The target was an FHA domain-containing protein from Gemmata.

Target sequence: MNDLEQHAVHQTIPATDPADHQPTAPAVPAVKPKLVVLRGMRIGAEYPVYEGRNVIGRFADKPVDIDLVSQESVEQIWCSRQHAVLVLDDGNVQIEDLNSLNGTWLNGVRVRAGQPRPVKPGDVVQIGTVQMRLMLV

Starting nanobody, numbered sequentially along its chain: QVQLQESGGGLVQPGGSLRLSCIASGRTSGVFFIGWFRQVPGKERTFVSGINLLQGILYYVNSVKGRFTISRDRAKNTVYLQMNSLKPEDTAVYYCAALKRSSDEFYWGQGTQVTVSS

Structure prediction before any mutation:
């Protein structure tokens, strides 16, 4: 299969239809966990975190829950296709690396595959070169 | 489960246009991606275009950029692929595919034939 998603897929994101970006998960939680980009090509971008597994990476042969394609240029790709997973379990967040090429860090400390780490509100997760803060509001 | 129903295929001349539709029904809660793949006889299916419904990201393979446009009508639970400036190499069976958040496998439609021939 062609690896078009790595570097050849040009993203055209409709910026004017917020209804297509709203999650379909229950709107009940008073707390909506999200990752907020601190370092990347779109600083301040928000990625909702849903209950269960949230795979972070780039679309290749299969889409991922949190796709960082807009955070890296097509010439400088450090995010792996299946880079890390963020697991939300009843308010508790953990992160685990999925054998990424360029690493996953939590507050500057390397997170390795098979060694999930708890993530607290305000913590900074780094996926390759992209840094994001976990927020619970 | 998720049921996908494609339509809009047909025969067109080079330079022509077609609009494919994919209607999703059944248990669609949790579907976060809908896209199009195409298959030429004797070859594997290849990705064409898709939409990440959580982020609103639109994906296109390089060979269709600028010619194809994917869009969504949320009210009709339908995803469209507008195909302009069609070329003979776009000839294929086009399949709609959907993926749910906790699933490793796509749900597939039955396919619709697109033939670009003079």
């Amino acid at each position: 299969m062609n690896d078009l998603e790595q570097h050849a897929v040009h993203q055209t994101i409709p910026a004017t239809d917020p209804a297509d970006h709203q999650p379909t998960a229950p709107a009940v939680p008073a707390v909506k966990p999200k990752l907020v980009v601190l370092r990347g090509m779109r600083i301040g971008a928000e990625y909702p975190v849903y209950e269960g597994r949230n795979v972070i990476g780039r679309f290749a042969d299969k889409p991922v829950d949190i796709d960082l394609v807009s955070q890296e240029s097509v010439e400088q790709i450090w995010c792996s296709r299946q880079h890390a997973v963020l697991v939300l379990d009843d308010g508790n967040v953990q992160i685990e690396d999925l054998n990424s090429l360029n690493g996953t860090w939590l507050n500057g400390v390397r997170v390795r595959a098979g060694q999930p780490r708890p993530v607290k509100p305000g913590d900074v997760v780094q996926i390759g070169t992209v840094q994001m803060r976990l927020m619970l509001v | 489960q998720v049921q996908l129903q494609e339509s809009g295929g047909g025969l067109v001349q080079p330079g022509g246009s077609l609009r494919l539709s994919c209607i999703a029904s059944g248990r669609t809660s949790g579907v976060f991606f809908i896209g199009w793949f195409r298959q030429v006889p004797g070859k594997e299916r290849t990705f064409v275009s898709g939409i990440n419904l959580l982020q609103g990201i639109l994906y296109y393979v390089n060979s269709v950029k600028g010619r194809f446009t994917i869009s969504r009508d949320r009210a009709k639970n339908t995803v469209y692929l507008q195909m302009n400036s069609l070329k003979p190499e776009d000839t294929a069976v086009y399949y709609c595919a959907a993926l749910k958040r906790s699933s490793d496998e796509f749900y597939w439609g039955q396919g619709t034939q697109v033939t670009v021939s003079s």

All structures and binding effects described here were computed, and none was measured in an experiment.

The first mutant made the replacement F32->N in the nanobody's CDR1 loop, and predicted affinity fell. The phenylalanine had rested against the target's P63, V64 and D65, whereas asparagine offered only a hydrogen bond to D65. The binder shifted, losing contacts that included the salt bridge from its R101 to target D65. A small polar group apparently could not stand in for the ring's broad surface, so the starting sequence remained the working design.

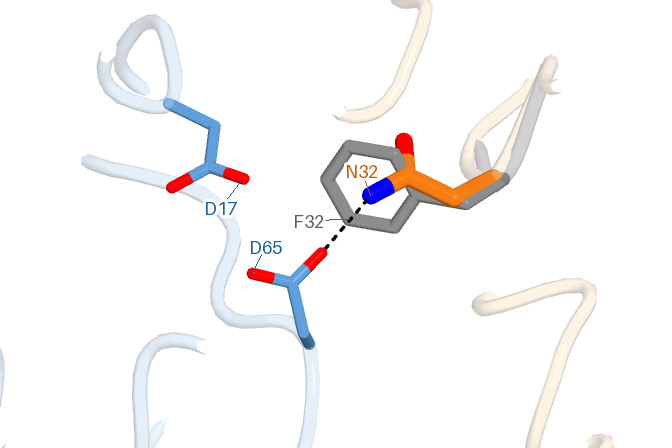
F32->N near target D17 and D65, with the old side chain in gray, the new one in orange and target residues in blue. Dashes in these pictures mark polar contacts in a single prediction; the text follows the consensus of the predictions, so the two can differ.

Combining F32->I with Q55->H in CDR2 and R101->I in CDR3 was predicted to be very damaging. Q55 had touched target Y47, I66 and D67 and hydrogen-bonded to the D67 backbone, while R101 had paired its positive charge with target D65. The mutant could not be placed reliably on the target, so its contacts were unknown, and it was dropped.

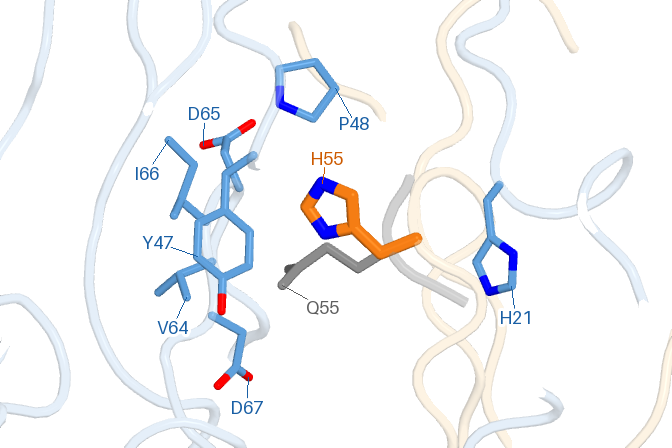
Q55->H, overlaid on the earlier pose, near target Y47, I66 and D67.

With N52->Q in CDR2 and D104->R in CDR3, predicted affinity rose sharply. Glutamine, a carbon longer than asparagine, kept the hydrogen bond to the backbone of target V64 and also reached that of D65. As the binder repositioned, residue 104 traded its salt bridge with target K62 for one with D65, and made hydrogen bonds to the target's R53 backbone and, through its own backbone, to K62. Longer reach and added positive charge near D65 may both have helped, and both replacements entered the working design.

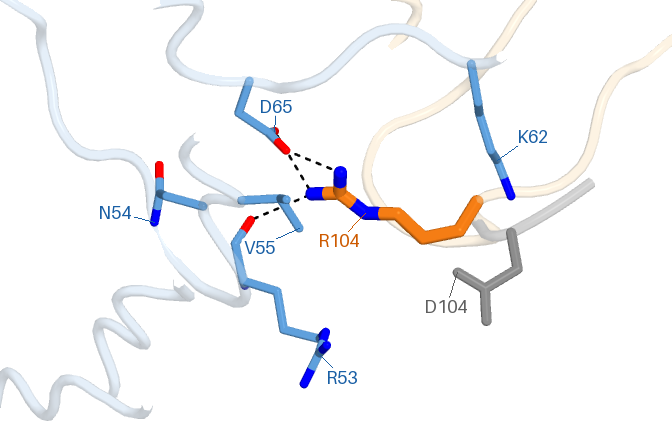
D104->R among target R53, K62 and D65.

L53->N and L54->I in CDR2, together with F106->D in CDR3, came out far behind in the prediction. Binder position 53 had no stable contact in either form, and I54 added target P48 to leucine's contacts with Y50 and D65. Aspartate at 106 lost the ring's contact with target K62, despite carrying a charge opposite to lysine's. Losing that ring was a plausible cause, though not an isolated one, and the mutant was set aside.

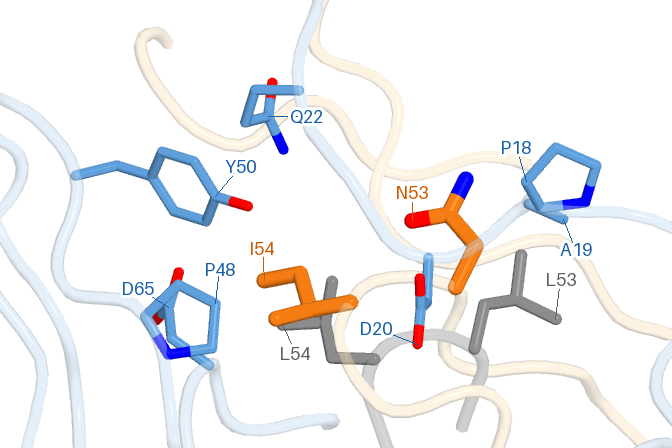
L54->I and L53->N, with target D20, P48, Y50 and D65.

F106->W alone made the modelled interaction stronger. Where phenylalanine had leaned on target K62, tryptophan lay against P63, and the binder's R101 gained packing against target D65. Aromatic faces often sit well on proline rings, which may explain why the larger side chain suited this spot. W106 was carried forward.

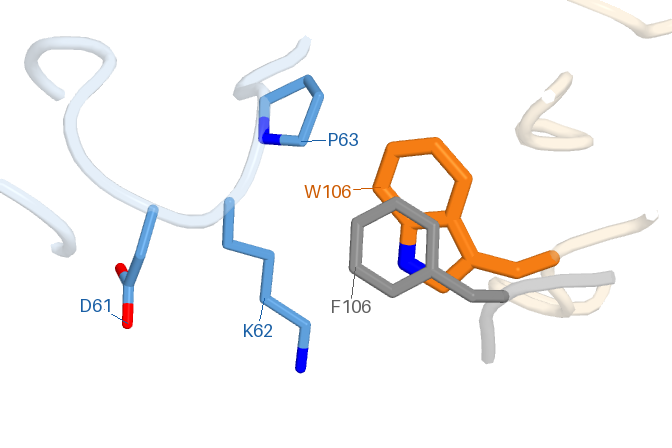
F106->W beside target D61, K62 and P63.

The next mutant joined S29->Y in CDR1 to L58->P and Y59->L in CDR2, and was expected to hurt binding badly. S29 had only grazed the target, but L58 had touched target V9, and binder Y59 had met target Q6 and F59 while hydrogen-bonding to D67. No trustworthy pose emerged for comparison. Leucine cannot make that hydrogen bond and proline can distort a strand, so either might have contributed. The working design stayed as it was.

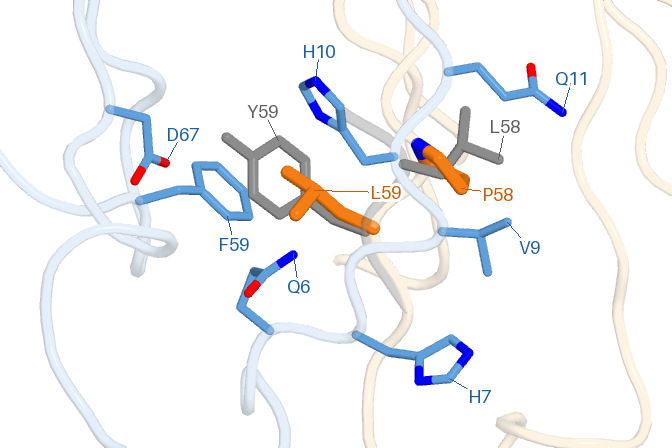
Y59->L and L58->P, overlaid on the earlier pose, near target V9, F59 and D67.

I34->T in CDR1, L54->I in CDR2 and L99->F in CDR3 were together predicted to be advantageous. I54 again added target P48, and F99 covered target K62 and P63 where leucine had reached only P63. Binder residue 34 made no lasting contact before or after. The extra packing may have outweighed a cost at the binder's R104, which lost its hydrogen bond to target R53 and sat near that residue's like charge. All three replacements were kept, including one that had earlier been part of a losing mutant.

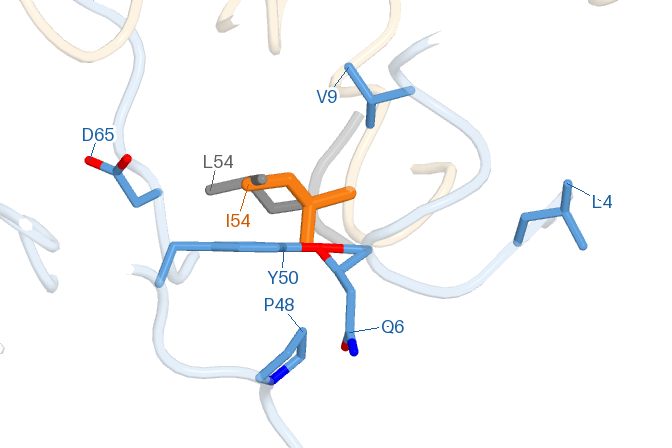
L54->I with target P48, Y50 and D65.

Predicted affinity fell steeply with S29->A, L58->D and Y59->W. In the working design, S29 had no regular partner, L58 lay against target M1, and Y59 touched target F59 and hydrogen-bonded to D67. The mutant's placement was too uncertain to read contacts from. Losing the tyrosine hydroxyl or putting a charge in place of leucine could have been responsible, and nothing was retained.

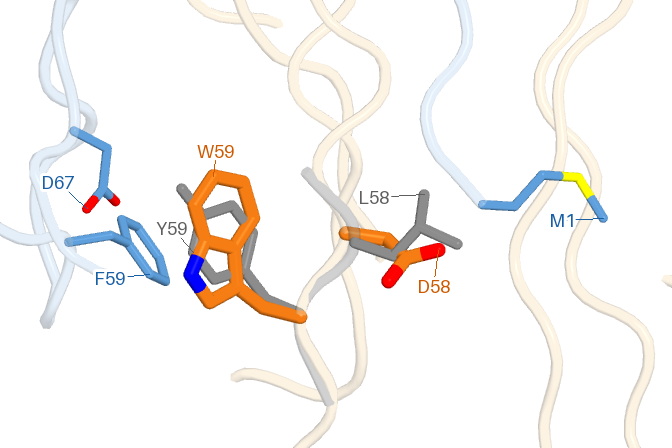
Y59->W and L58->D, overlaid on the earlier pose, with target M1, F59 and D67.

I57->L and L58->W in CDR2, with F99->V in CDR3, were predicted to be tolerated, leaving binding about level. L57 touched target D67 as isoleucine had, W58 met target T12, I13 and P14 instead of M1, and the smaller V99 held target P63 but let go of K62. The binder's W106 picked up K62, so gains and losses may have cancelled. The working design was not updated.

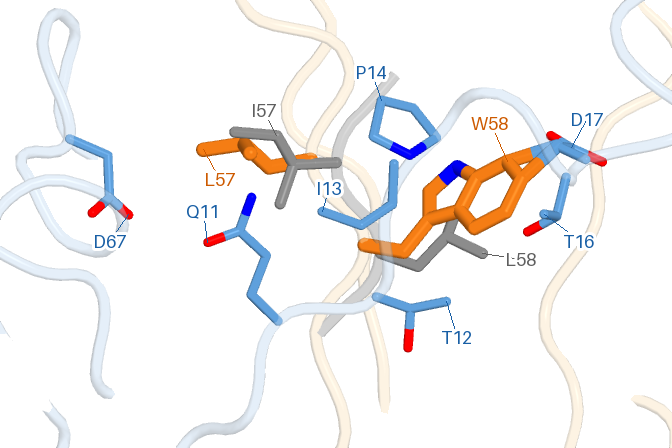
L58->W and I57->L, with target T12, I13, P14 and D67.

On its own, Y59->L made the modelled interaction much weaker. Leucine still touched target F59, but the hydrogen bond to D67 was gone. The binder also moved, and its Q52 lost hold of the backbone at target V64 and D65. Hydrophobic contact alone therefore seemed insufficient here, and the tyrosine, with both a ring and a hydroxyl, stayed.

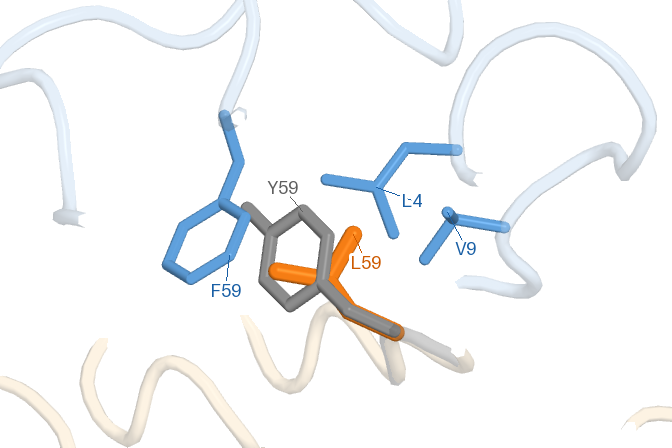
Y59->L near target L4, V9 and F59.

The pairing of F32->Y in CDR1 and G56->S in CDR2 came out behind in the prediction. Tyrosine covered the same target residues as phenylalanine, P63 through D65, while serine brushed target I13 and D20 in place of glycine's faint contact with L4. In the altered pose, binder I54 slipped off target D65. These contacts did not reveal which replacement was at fault, and neither was adopted.

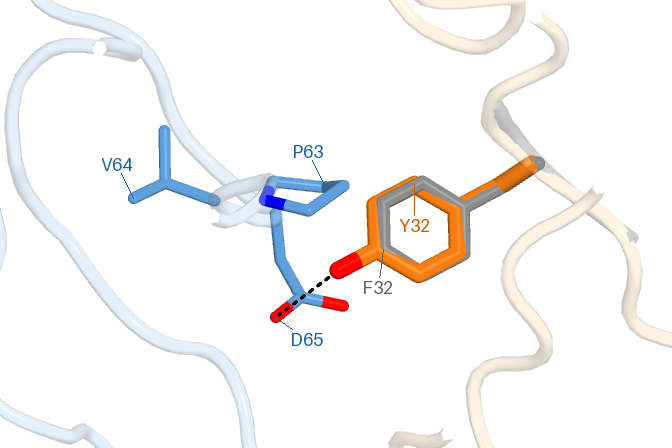
F32->Y against target P63, V64 and D65.

G56->P by itself was predicted to be highly damaging. Glycine had hardly reached target L4, and proline found no consistent partner. Nearby, however, binder Q52 lost its hydrogen bond to target V64 and binder I54 lost its contact with D65. Glycine allows backbone shapes that proline forbids, so it probably mattered by letting CDR2 position its other side chains. G56 was retained.

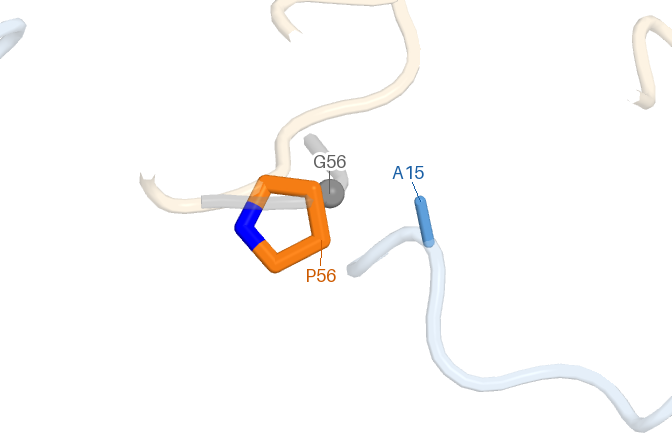
G56->P with target A15.

The CDR3 replacement R101->Q left predicted affinity essentially unchanged. Arginine had lain against target Y50, hydrogen-bonded to the R53 backbone and formed a salt bridge with D65. Glutamine instead bonded to the backbones of target E51 and R53. The charge may have been dispensable because binder R104 also paired with D65. The working design kept its arginine.

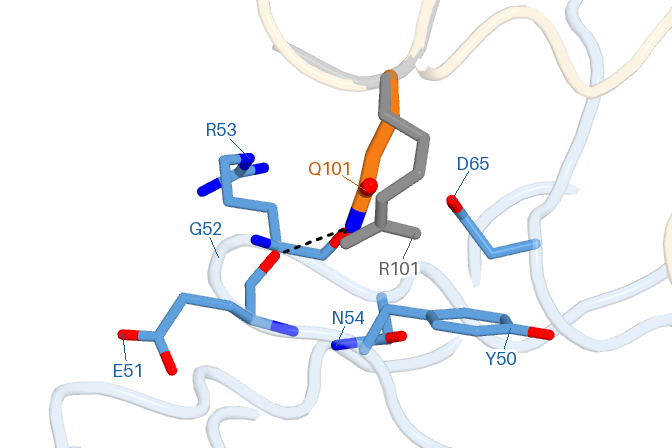
R101->Q among target Y50, E51, R53 and D65.

G56->L with L58->Y was expected to hurt binding severely. L56 reached target D20 and residue 58 moved from target M1 to A15, but the binder's I54 and F99 lost their respective contacts with target D65 and K62. New contacts near the target's N-terminus apparently did not compensate. The result again fitted a need for glycine at 56, and the mutant was discarded.

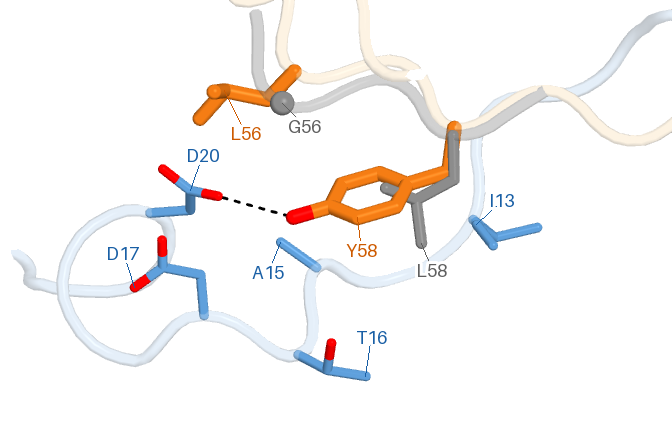
L58->Y and G56->L near target A15 and D20.

With F32->W in CDR1 and I54->N and Q55->N in CDR2, the modelled interaction became far weaker. F32 had covered target P63 through D65, I54 had sat on target P48, Y50 and D65, and Q55 had bonded to the target's D67 backbone. Without a dependable pose for the mutant, crowding at 32, lost hydrophobic surface at 54 and shorter reach at 55 were only possible explanations. None of these replacements was kept.

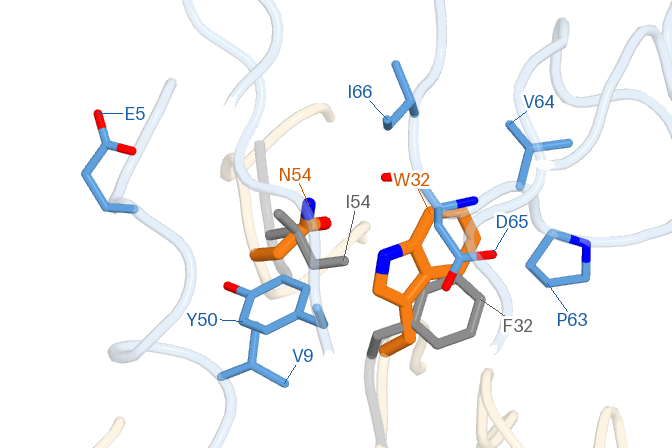
I54->N and F32->W, overlaid on the earlier pose, with target Y50, P63, V64 and D65.

R27->T and F33->L in CDR1, plus L53->F in CDR2, lowered predicted affinity greatly. Binder positions 27 and 53 had no persistent target contact before or after, and L33 touched target F59 and P63 just as phenylalanine had, so direct contacts did not explain the drop. The effect may have been indirect, since the binder shifted, its Q52 lost the backbone bonds to target V64 and D65, and its I54 left D65. This mutant was also set aside.

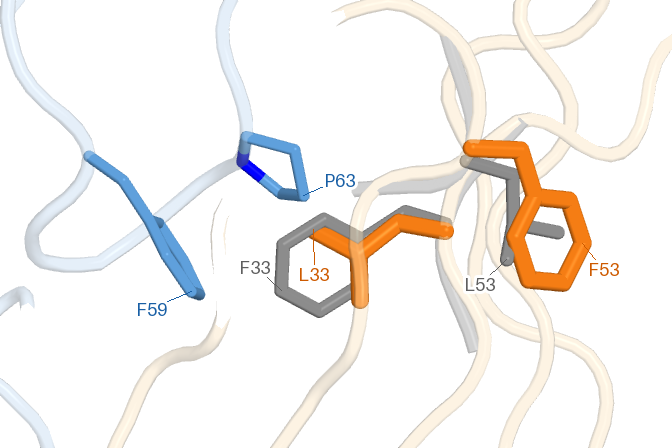
F33->L and L53->F, with target F59 and P63.

The best design overall carried I34->T, N52->Q, L54->I, L99->F, D104->R and F106->W. It came out far ahead of the starting nanobody in the prediction, with a confidently modelled interface.

Final sequence: QVQLQESGGGLVQPGGSLRLSCIASGRTSGVFFTGWFRQVPGKERTFVSGIQLIQGILYYVNSVKGRFTISRDRAKNTVYLQMNSLKPEDTAVYYCAAFKRSSREWYWGQGTQVTVSS

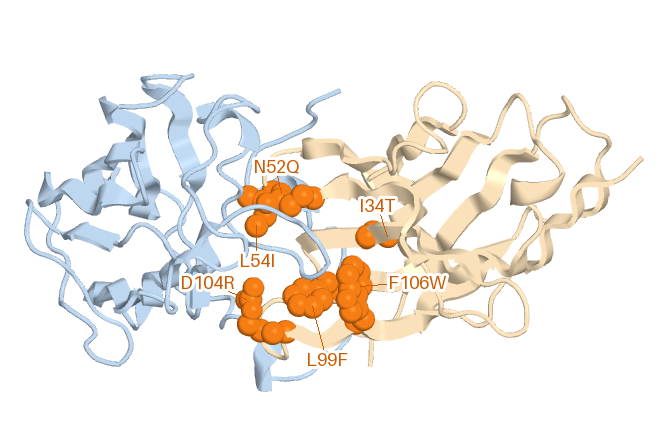
The whole final complex, with the target in pale blue, the binder in pale orange and side chains that differ from the start as orange spheres.

For this target, the predictions favored a binder that gripped the loop from F59 to D67 with both aromatic rings and polar groups. The binder's F32, F33, F99 and W106 gathered around target P63, and its F33, framework F47 and Y59 met target F59. Tryptophan at 106 was the only gain traced to a single replacement, while valine at 99 was tolerated alongside other changes. Hydrophobic I54 extended the binder's packing to target P48 and Y50.

On the polar side, the favored binder had glutamines at 52 and 55 to reach the target's backbone, tyrosine at 59 to hydrogen-bond with target D67, and arginine at 104 to pair with target D65. With that arginine present, position 101 accepted either arginine or glutamine.

The predictions argued against replacing the binder's Y59, G56 or F32, since every mutant that did so fell behind, including a single replacement at each position. They also gave no reward for new contacts near the target's N-terminus when the hold on the central loop loosened.